Q: What is the target, and where does the binder sit on it?

A: It is an MmcQ/YjbR family DNA-binding protein from Streptomyces. The site spans strands and loops, mixing nonpolar side chains with charged ones.

Q: The target sequence is: MSASGDRLQDTARRAALALPDVSHGYPFTPGLDVYKVAGKVFLIVTDDPDEQIITVKCEPEHARAHVRGYASITPGRYLDKRHWISLGPGPGITERLITDAVEDSYDLVAERLPRPAPRVRRARRRRVVPEPPADPRRLRQGQ

The starting design, a 90-residue minibinder, is: MRIPRELAEAVLAAMYGPDADDMEILRAEVRYAGRPAPSRYNPSGETFIVRARARRRDSDSEESERSVSIRLSRDEARRQLEAYRRARRR

Predicted complex (target, then binder):
Amino acid sequence: MSASGDRLQDTARRAALALPDVSHGYPFTPGLDVYKVAGKVFLIVTDDPDEQIITVKCEPEHARAHVRGYASITPGRYLDKRHWISLGPGPGITERLITDAVEDSYDLVAERLPRPAPRVRRARRRRVVPEPPADPRRLRQGQ
Amino acid sequence: MRIPRELAEAVLAAMYGPDADDMEILRAEVRYAGRPAPSRYNPSGETFIVRARARRRDSDSEESERSVSIRLSRDEARRQLEAYRRARRR
Repeated sequence: MSASGDRLQDTARRAALALPDVSHGYPFTPGLDVYKVAGKVFLIVTDDPDEQIITVKCEPEHARAHVRGYASITPGRYLDKRHWISLGPGPGITERLITDAVEDSYDLVAERLPRPAPRVRRARRRRVVPEPPADPRRLRQGQ
Repeated sequence: MRIPRELAEAVLAAMYGPDADDMEILRAEVRYAGRPAPSRYNPSGETFIVRARARRRDSDSEESERSVSIRLSRDEARRQLEAYRRARRR
């Protein structure tokens, strides 16, 4: 019954794909689904049946607080441990926590601050919105 | 042992994007991890772990340190390195 790990990862993916200008893919190996904005990673989903986790960027003070407060949050696996945390399924790891962690990571990486208040209002756009996933990302990384 | 440094630079650039240009690598390592799981994309199963630790050039603080640790097949490592070299050559 590994539904909780599946749900964690599905929640993170949905949250990431709801954000603007996100691309993702497997730049290294099929087991690491890497989500980017502005050319920079903000979420990694690890497809390992023995350890279903996600990894996101987090301000160091908040990262330390999360690691202390949740049994299944640890310092980030693939990246520096001061600014990244890894979340596995476990007590307190709710869909809201996962979604907030993904959105906060995106904001940090995309440098879309300020945030005097914690996102008091989330714009839910329902206007014209057929996102055109025409086709993404060419996978050629050129600079 | 030049390869580990350049491959580590390539992996850092792939993960951190333009921010990697401001970093100096403090340590780089490539280690063979055996053949844990052959697959269609890695038939031999050969796996290498690329690890690097880096710091922003404008800081001596430990808080500016960044790291990466990624598993790659031999072919994936070669492709990453070739792509990185090509991008810098122009």

How do they meet?

A: All structures and binding changes here are computed predictions, unconfirmed by measurement. The binder's first helix, third strand and third helix gather around target Phe28. That first helix also reaches target Val41 and Leu79, while the strand runs alongside target Tyr78 and Asp80. Each step mutates the best design so far, called the reference, and is compared with it.

Q: What happens with methionine in place of Glu65?

A: Predicted affinity is much higher, and this becomes the reference. Both side chains, on the third strand, only graze target Asp80, though binder Ile70 gains a contact with target Leu32. Removing a negative charge near Asp80 may relieve repulsion.

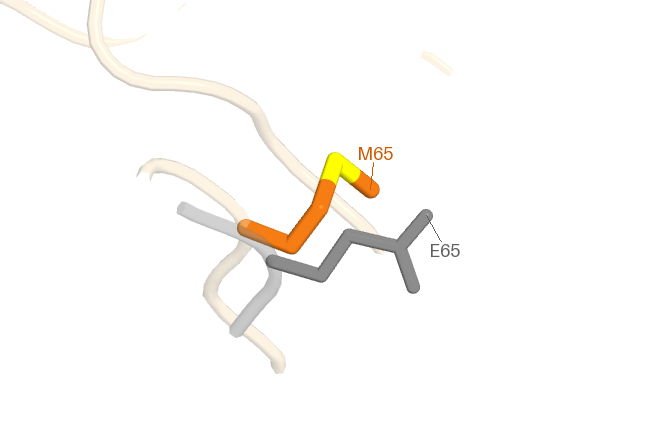
Methionine in place of Glu65, with the old side chain gray and the new one orange; target residues, blue in other close-ups, are too distant to be drawn. Each close-up shows one of several predicted models, with close polar atoms joined by dashes; some don't hold up in repeat predictions, and the text doesn't count them.

Q: And arginine in place of Met15, aspartate in place of Glu63 and lysine in place of Glu76?

A: Predicted affinity is far lower, with no reliable binding arrangement. In the reference, binder Met15 nestles against target Phe28, Ile44 and Leu79, Glu76 meets target Phe28 and Thr29, and Glu63 is peripheral. Burying arginine in that nonpolar patch is plausibly costly, but its effect is not isolated.

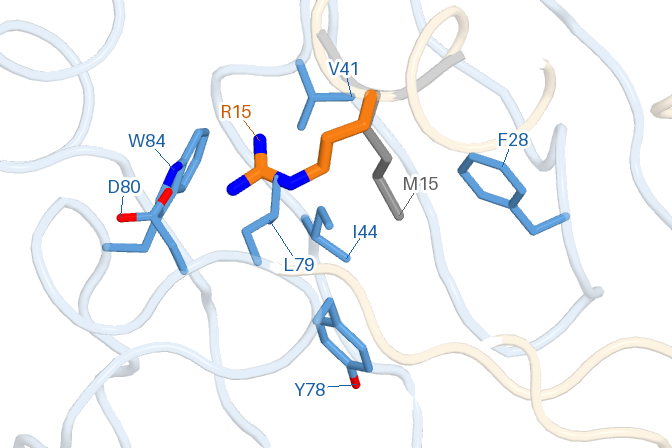
Arginine in place of Met15, overlaid on the reference pose near target Phe28, Val41, Ile44 and Leu79.

Q: What about arginine in place of Glu63, lysine in place of Arg71 and histidine in place of Gln80?

A: Predicted affinity drops sharply, and the binder's placement is uncertain. Gln80, on its third helix, normally touches target Phe28 and hydrogen-bonds to the backbone of target Pro27. Histidine may miss that bond, and Arg63 may repel target Arg82.

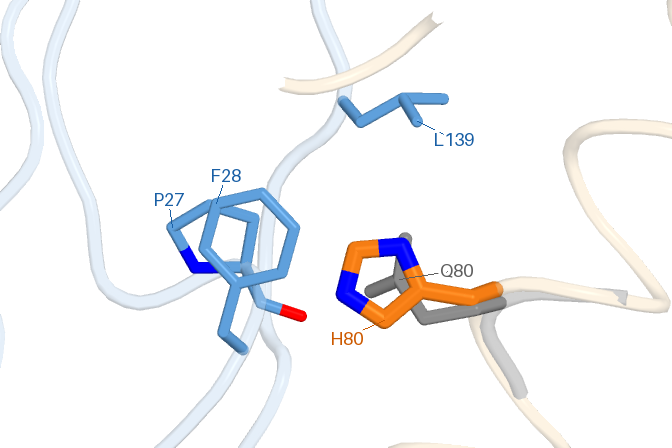
Histidine in place of Gln80, overlaid on the reference pose beside target Pro27 and Phe28.

Q: How does glutamate in place of Met65 fare, with aspartate in place of Ser67?

A: Predicted affinity is much lower. Binder Ser67 hydrogen-bonds to the backbone of target Asp80, whereas Asp67 merely rests against that residue. Glu65 makes no steady contact, and binder Tyr16 loses a hydrogen bond to Asp80. The step undoes the earlier mutation and puts two acids near an acid, suggesting repulsion.

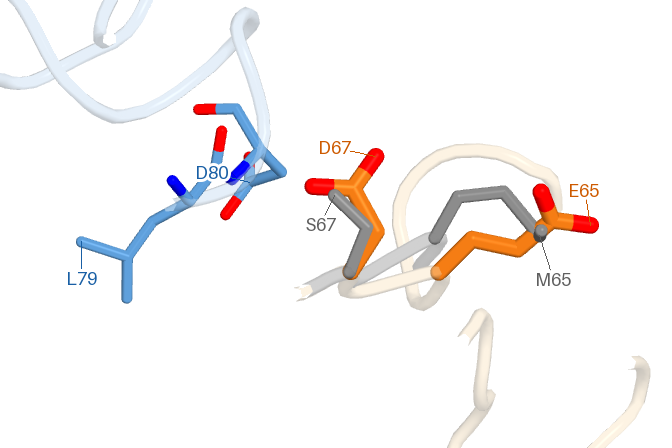
Aspartate in place of Ser67 and glutamate in place of Met65, with target Leu79 and Asp80.

Q: Suppose there is threonine in place of Arg71, serine in place of Glu76 and methionine in place of Gln80?

A: That gives far lower predicted affinity and no dependable pose. On the binder's third helix, serine has less reach than Glu76 toward target Phe28 and Thr29, and methionine cannot donate Gln80's hydrogen bond. Either could matter, as could losing Arg71, which brushes target Thr29.

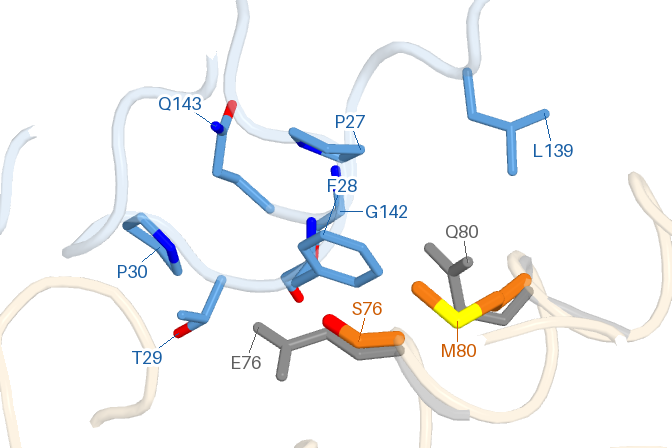
Serine in place of Glu76 and methionine in place of Gln80, overlaid on the reference pose near target Pro27, Phe28 and Thr29.

Q: And leucine in place of Pro18, lysine in place of Arg66 and serine in place of Arg71?

A: Predicted affinity is again far lower, without a trustworthy complex. All three original residues touch the target only lightly, so their contacts do not explain the loss.

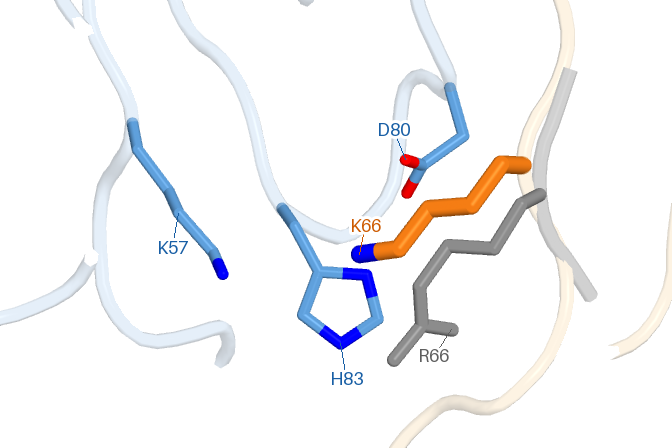
Lysine in place of Arg66, overlaid on the reference pose near target Lys57, Asp80 and His83.

Q: What follows from glutamate in place of Tyr16 and glutamine in place of Arg90?

A: Predicted affinity is much lower. Binder Tyr16, on the first helix, lies against target Leu79 and bonds to target Asp80. Glutamate does neither, only skimming target Gly39 and Lys40, and the binder shifts, its Ser67 gaining a backbone bond to Asp80. Position 90 has no steady contact either way, so the missing ring is the likelier cause.

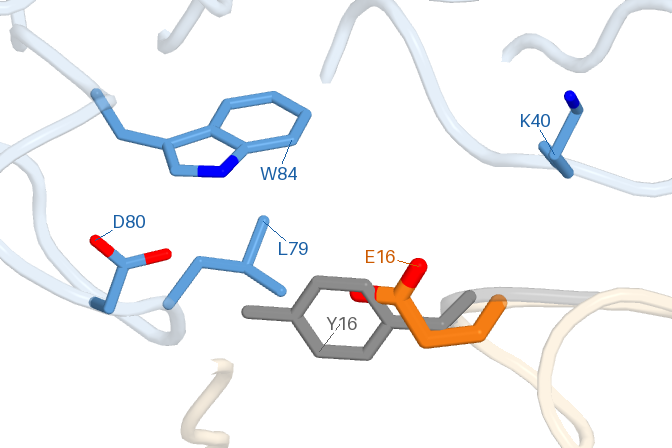
Glutamate in place of Tyr16, with target Lys40, Leu79, Asp80 and Trp84.

Q: What does valine in place of Arg66 do?

A: It lowers predicted affinity. This strand position still grazes target Asp80 but no longer target His83. Binder Tyr16 loses its bond to Asp80, and new contacts from binder Tyr41 to target Asp48 and Pro49 apparently do not compensate.

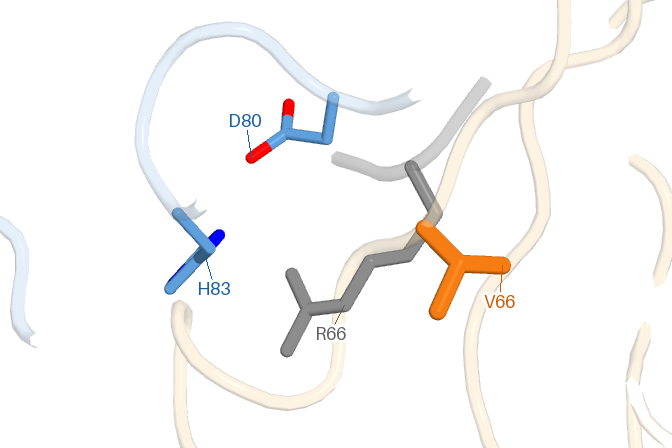
Valine in place of Arg66, with target Asp80 and His83.

Q: How about isoleucine in place of Tyr16 and asparagine in place of Asp19?

A: Predicted affinity falls steeply, and no pose is convincing. Isoleucine lacks tyrosine's ring and hydroxyl, while neutral asparagine cannot keep the salt bridge from the binder's second helix to target Lys40. The two effects cannot be separated here.

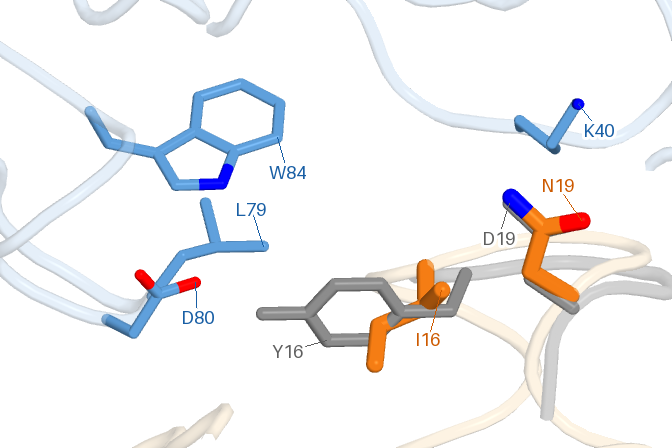
Isoleucine in place of Tyr16 and asparagine in place of Asp19, overlaid on the reference pose near target Lys40, Leu79 and Asp80.

Q: And valine in place of Pro18?

A: Predicted affinity is far lower, with the binder's placement unresolved. Pro18 only brushes target Ala38 and Lys40, but it begins the second helix, where its rigid ring may set the backbone's course.

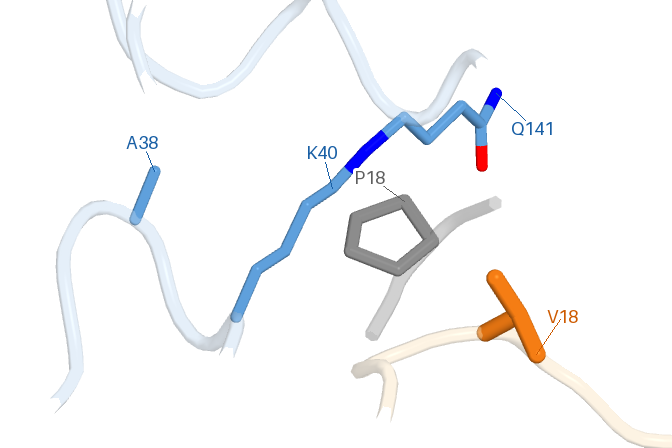
Valine in place of Pro18, with target Ala38, Lys40 and Gln141.

Q: What comes of valine in place of Met15?

A: Predicted affinity is about unchanged, and the reference stays. Valine keeps the contacts with target Phe28 and Leu79 and the backbone bond to target Val41, and lies against Val41 instead of Ile44. The binder shifts: its Glu63, Ser67 and Val68 gain contacts while its Tyr16 and Ile70 lose some. A smaller nonpolar side chain seems tolerable here.

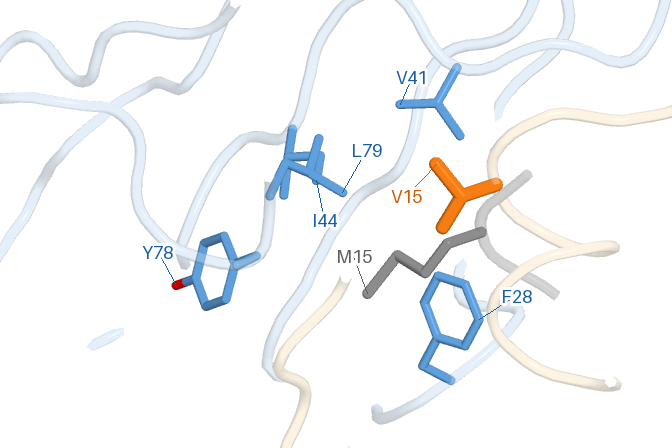
Valine in place of Met15, with target Phe28, Val41, Ile44 and Leu79.

Q: What about glutamate in place of Gly17, aspartate in place of Glu62 and asparagine in place of Arg90?

A: These loop mutations lower predicted affinity. Glu17 gains a backbone bond to target Gly39, Asp62 forms a salt bridge with target Arg82, and Asn90 stays clear. However, binder Met15 and Tyr16 lose their hydrogen bonds, and binder Glu76 leaves target Phe28. Those losses may outweigh the gains.

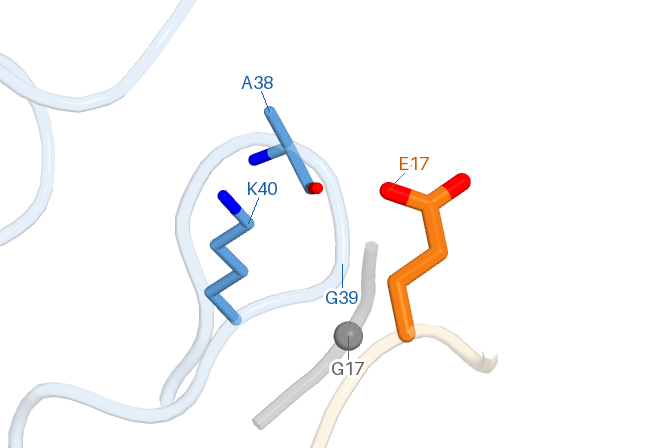
Glutamate in place of Gly17, with target Ala38, Gly39 and Lys40.

Q: And glutamate in place of Pro18?

A: Predicted affinity is much lower. Glu18 forms a salt bridge with target Lys40, but binder Asp19 loses its own, and the hydrogen bonds from binder Met15 and Tyr16 disappear. Since nonpolar and charged replacements both fare badly, proline's backbone shape is probably what matters.

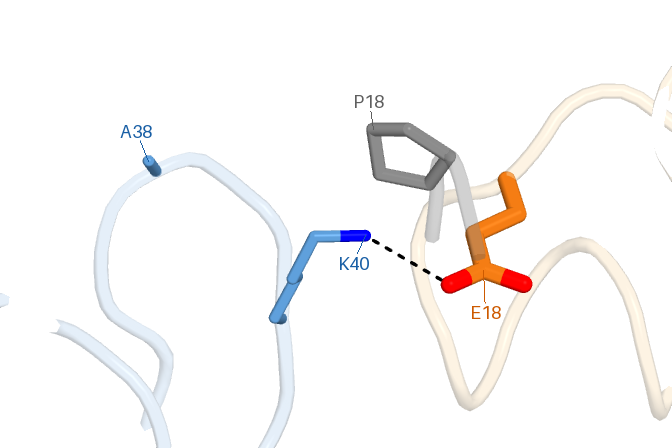
Glutamate in place of Pro18, with target Ala38 and Lys40.

Q: What happens with arginine in place of Ala14, lysine in place of Glu76 and lysine in place of Arg90?

A: Far lower predicted affinity results, with no reliable pose. Binder Ala14, on the first helix, sits against target Phe28, where arginine may be too bulky. The charge reversal at binder position 76 also appears in an earlier losing step, but never alone.

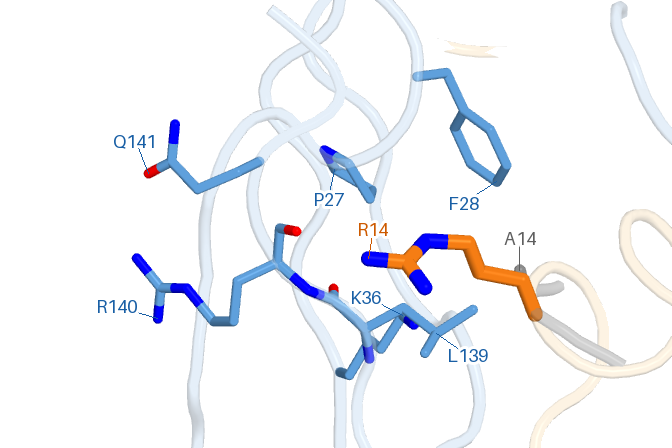
Arginine in place of Ala14, overlaid on the reference pose near target Pro27, Phe28 and Lys36.

Q: How about aspartate in place of Glu63 and glutamate in place of Arg90?

A: Predicted affinity is higher, and both mutations enter the reference. Where Glu63 only skims target Arg82 and His83 from its loop, the shorter aspartate settles against Arg82 in a salt bridge. That is the likelier benefit, since position 90 remains out of contact, though neither mutation is isolated. The gain comes despite binder Arg56 approaching the like-charged target Arg112.

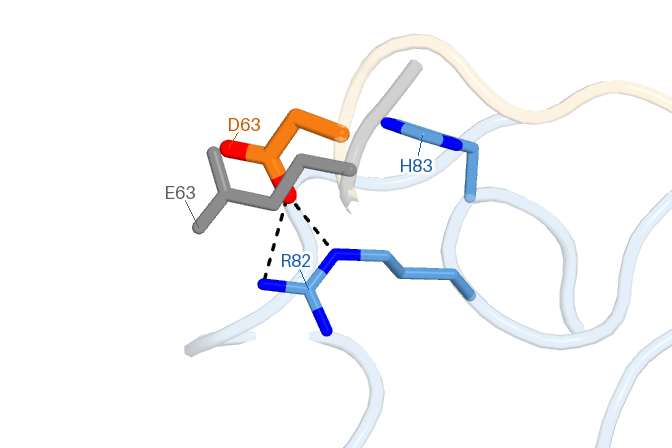
Aspartate in place of Glu63, with target Arg82 and His83.

Q: And threonine in place of Ala14, arginine in place of Glu62 and histidine in place of Met65?

A: Predicted affinity is higher again, so all three carry forward. Thr14 keeps alanine's contact with target Phe28 and backbone bond to target Lys36 while also reaching target Pro27, and binder Val11 gains contact with Phe28. His65, like methionine, grazes target Asp80 and His83. Arg62 exchanges a salt bridge with target Arg82 for a like-charge pairing. Better packing may outweigh that cost, but no single mutation can be credited.

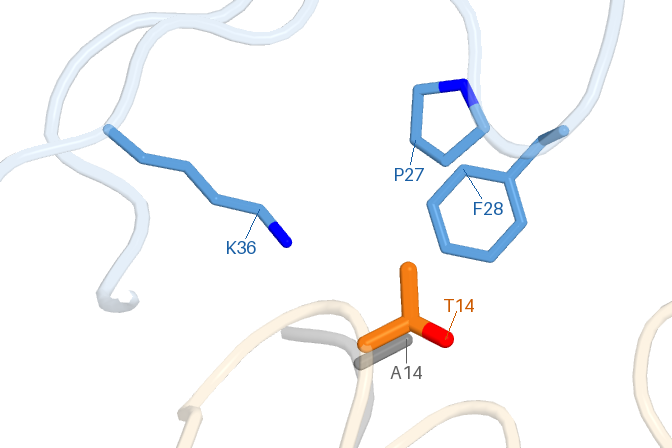
Threonine in place of Ala14, with target Pro27, Phe28 and Lys36.

Q: What of methionine in place of Arg40, arginine in place of Tyr41 and leucine in place of Asp63?

A: This step has lower predicted affinity. In the reference, the binder's loop residue Tyr41 rests on target Asp47 and Pro49 and shares a backbone bond with target Gly31; arginine instead meets target Pro30, which position 40 stops brushing. Leu63 touches target Pro60 but gives up the salt bridge to Arg82. Changes in either loop could be responsible.

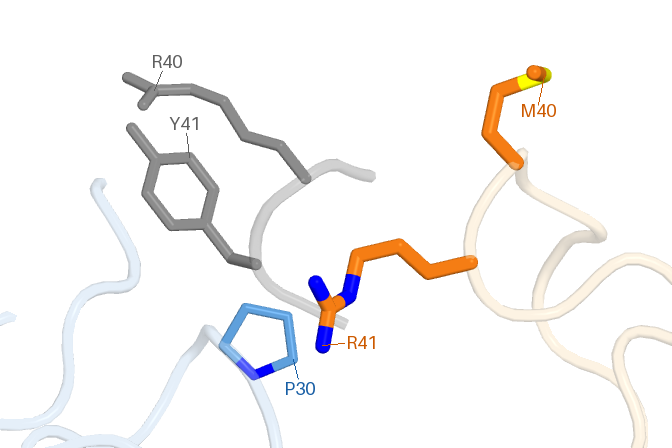
Arginine in place of Tyr41 and methionine in place of Arg40 near target Pro30, with the old binder overlaid on the new pose.

Q: And leucine in place of Arg51 with phenylalanine in place of Leu72?

A: Predicted affinity is far lower. Position 51, on the second strand, has no steady target contact before or after, and Phe72, on the third, meets target Phe28 as leucine does. Yet binder Tyr41 loses its hold on target Gly31, Asp47 and Pro49. Extra bulk or an altered sheet may displace its loop.

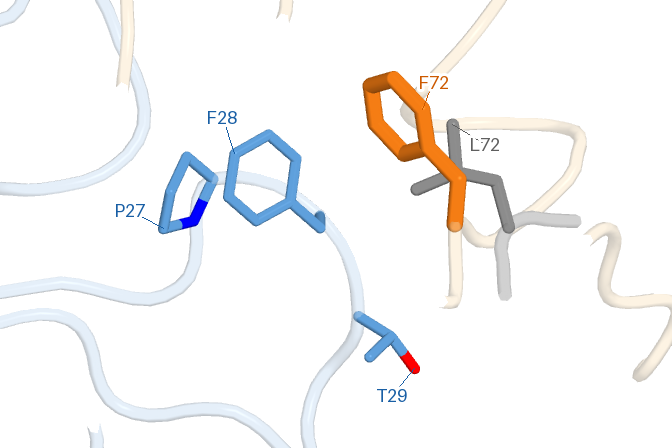
Phenylalanine in place of Leu72, with target Pro27, Phe28 and Thr29.

Q: Which design comes out best overall?

A: The one that differs from the start by Thr14, Arg62, Asp63, His65 and Glu90. Its predicted affinity is much higher than the starting design's, and its interface is modelled with confidence.

Its sequence is: MRIPRELAEAVLATMYGPDADDMEILRAEVRYAGRPAPSRYNPSGETFIVRARARRRDSDSRDSHRSVSIRLSRDEARRQLEAYRRARRE

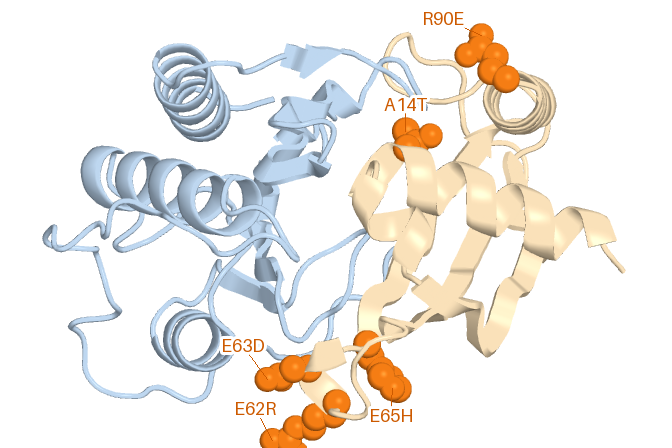
The whole final complex, with the target pale blue, the binder pale orange and side chains that differ from the start as orange spheres.

Q: So what does this target want from a binder?

A: The predictions favor close packing around target Phe28, supplied by binder Val11, Thr14, Met15, Ile70 and Leu72 and flanked by Glu76 and the hydrogen-bonding Gln80. Position 14 suits a small side chain, and position 15 a nonpolar one, either methionine or valine. They also favor binder Tyr16 against target Leu79, binder Tyr41 against target Asp47 and Pro49, and proline at position 18. Backbone hydrogen bonds join binder Met15 and Ser69 to target Val41 and Tyr78.

Around that core, the predictions favor binder Asp19 and Asp63 pairing with target Lys40 and Arg82, and uncharged residues at binder positions 65 and 67 beside target Asp80. They argue against acids at those two positions and against replacing Pro18 or putting valine at 66. Less certainly, because those mutations come in groups, they disfavor charge at 15 or 16 and bulk at 14 or 72. A new salt bridge does not appear worthwhile when established hydrogen bonds are lost with it.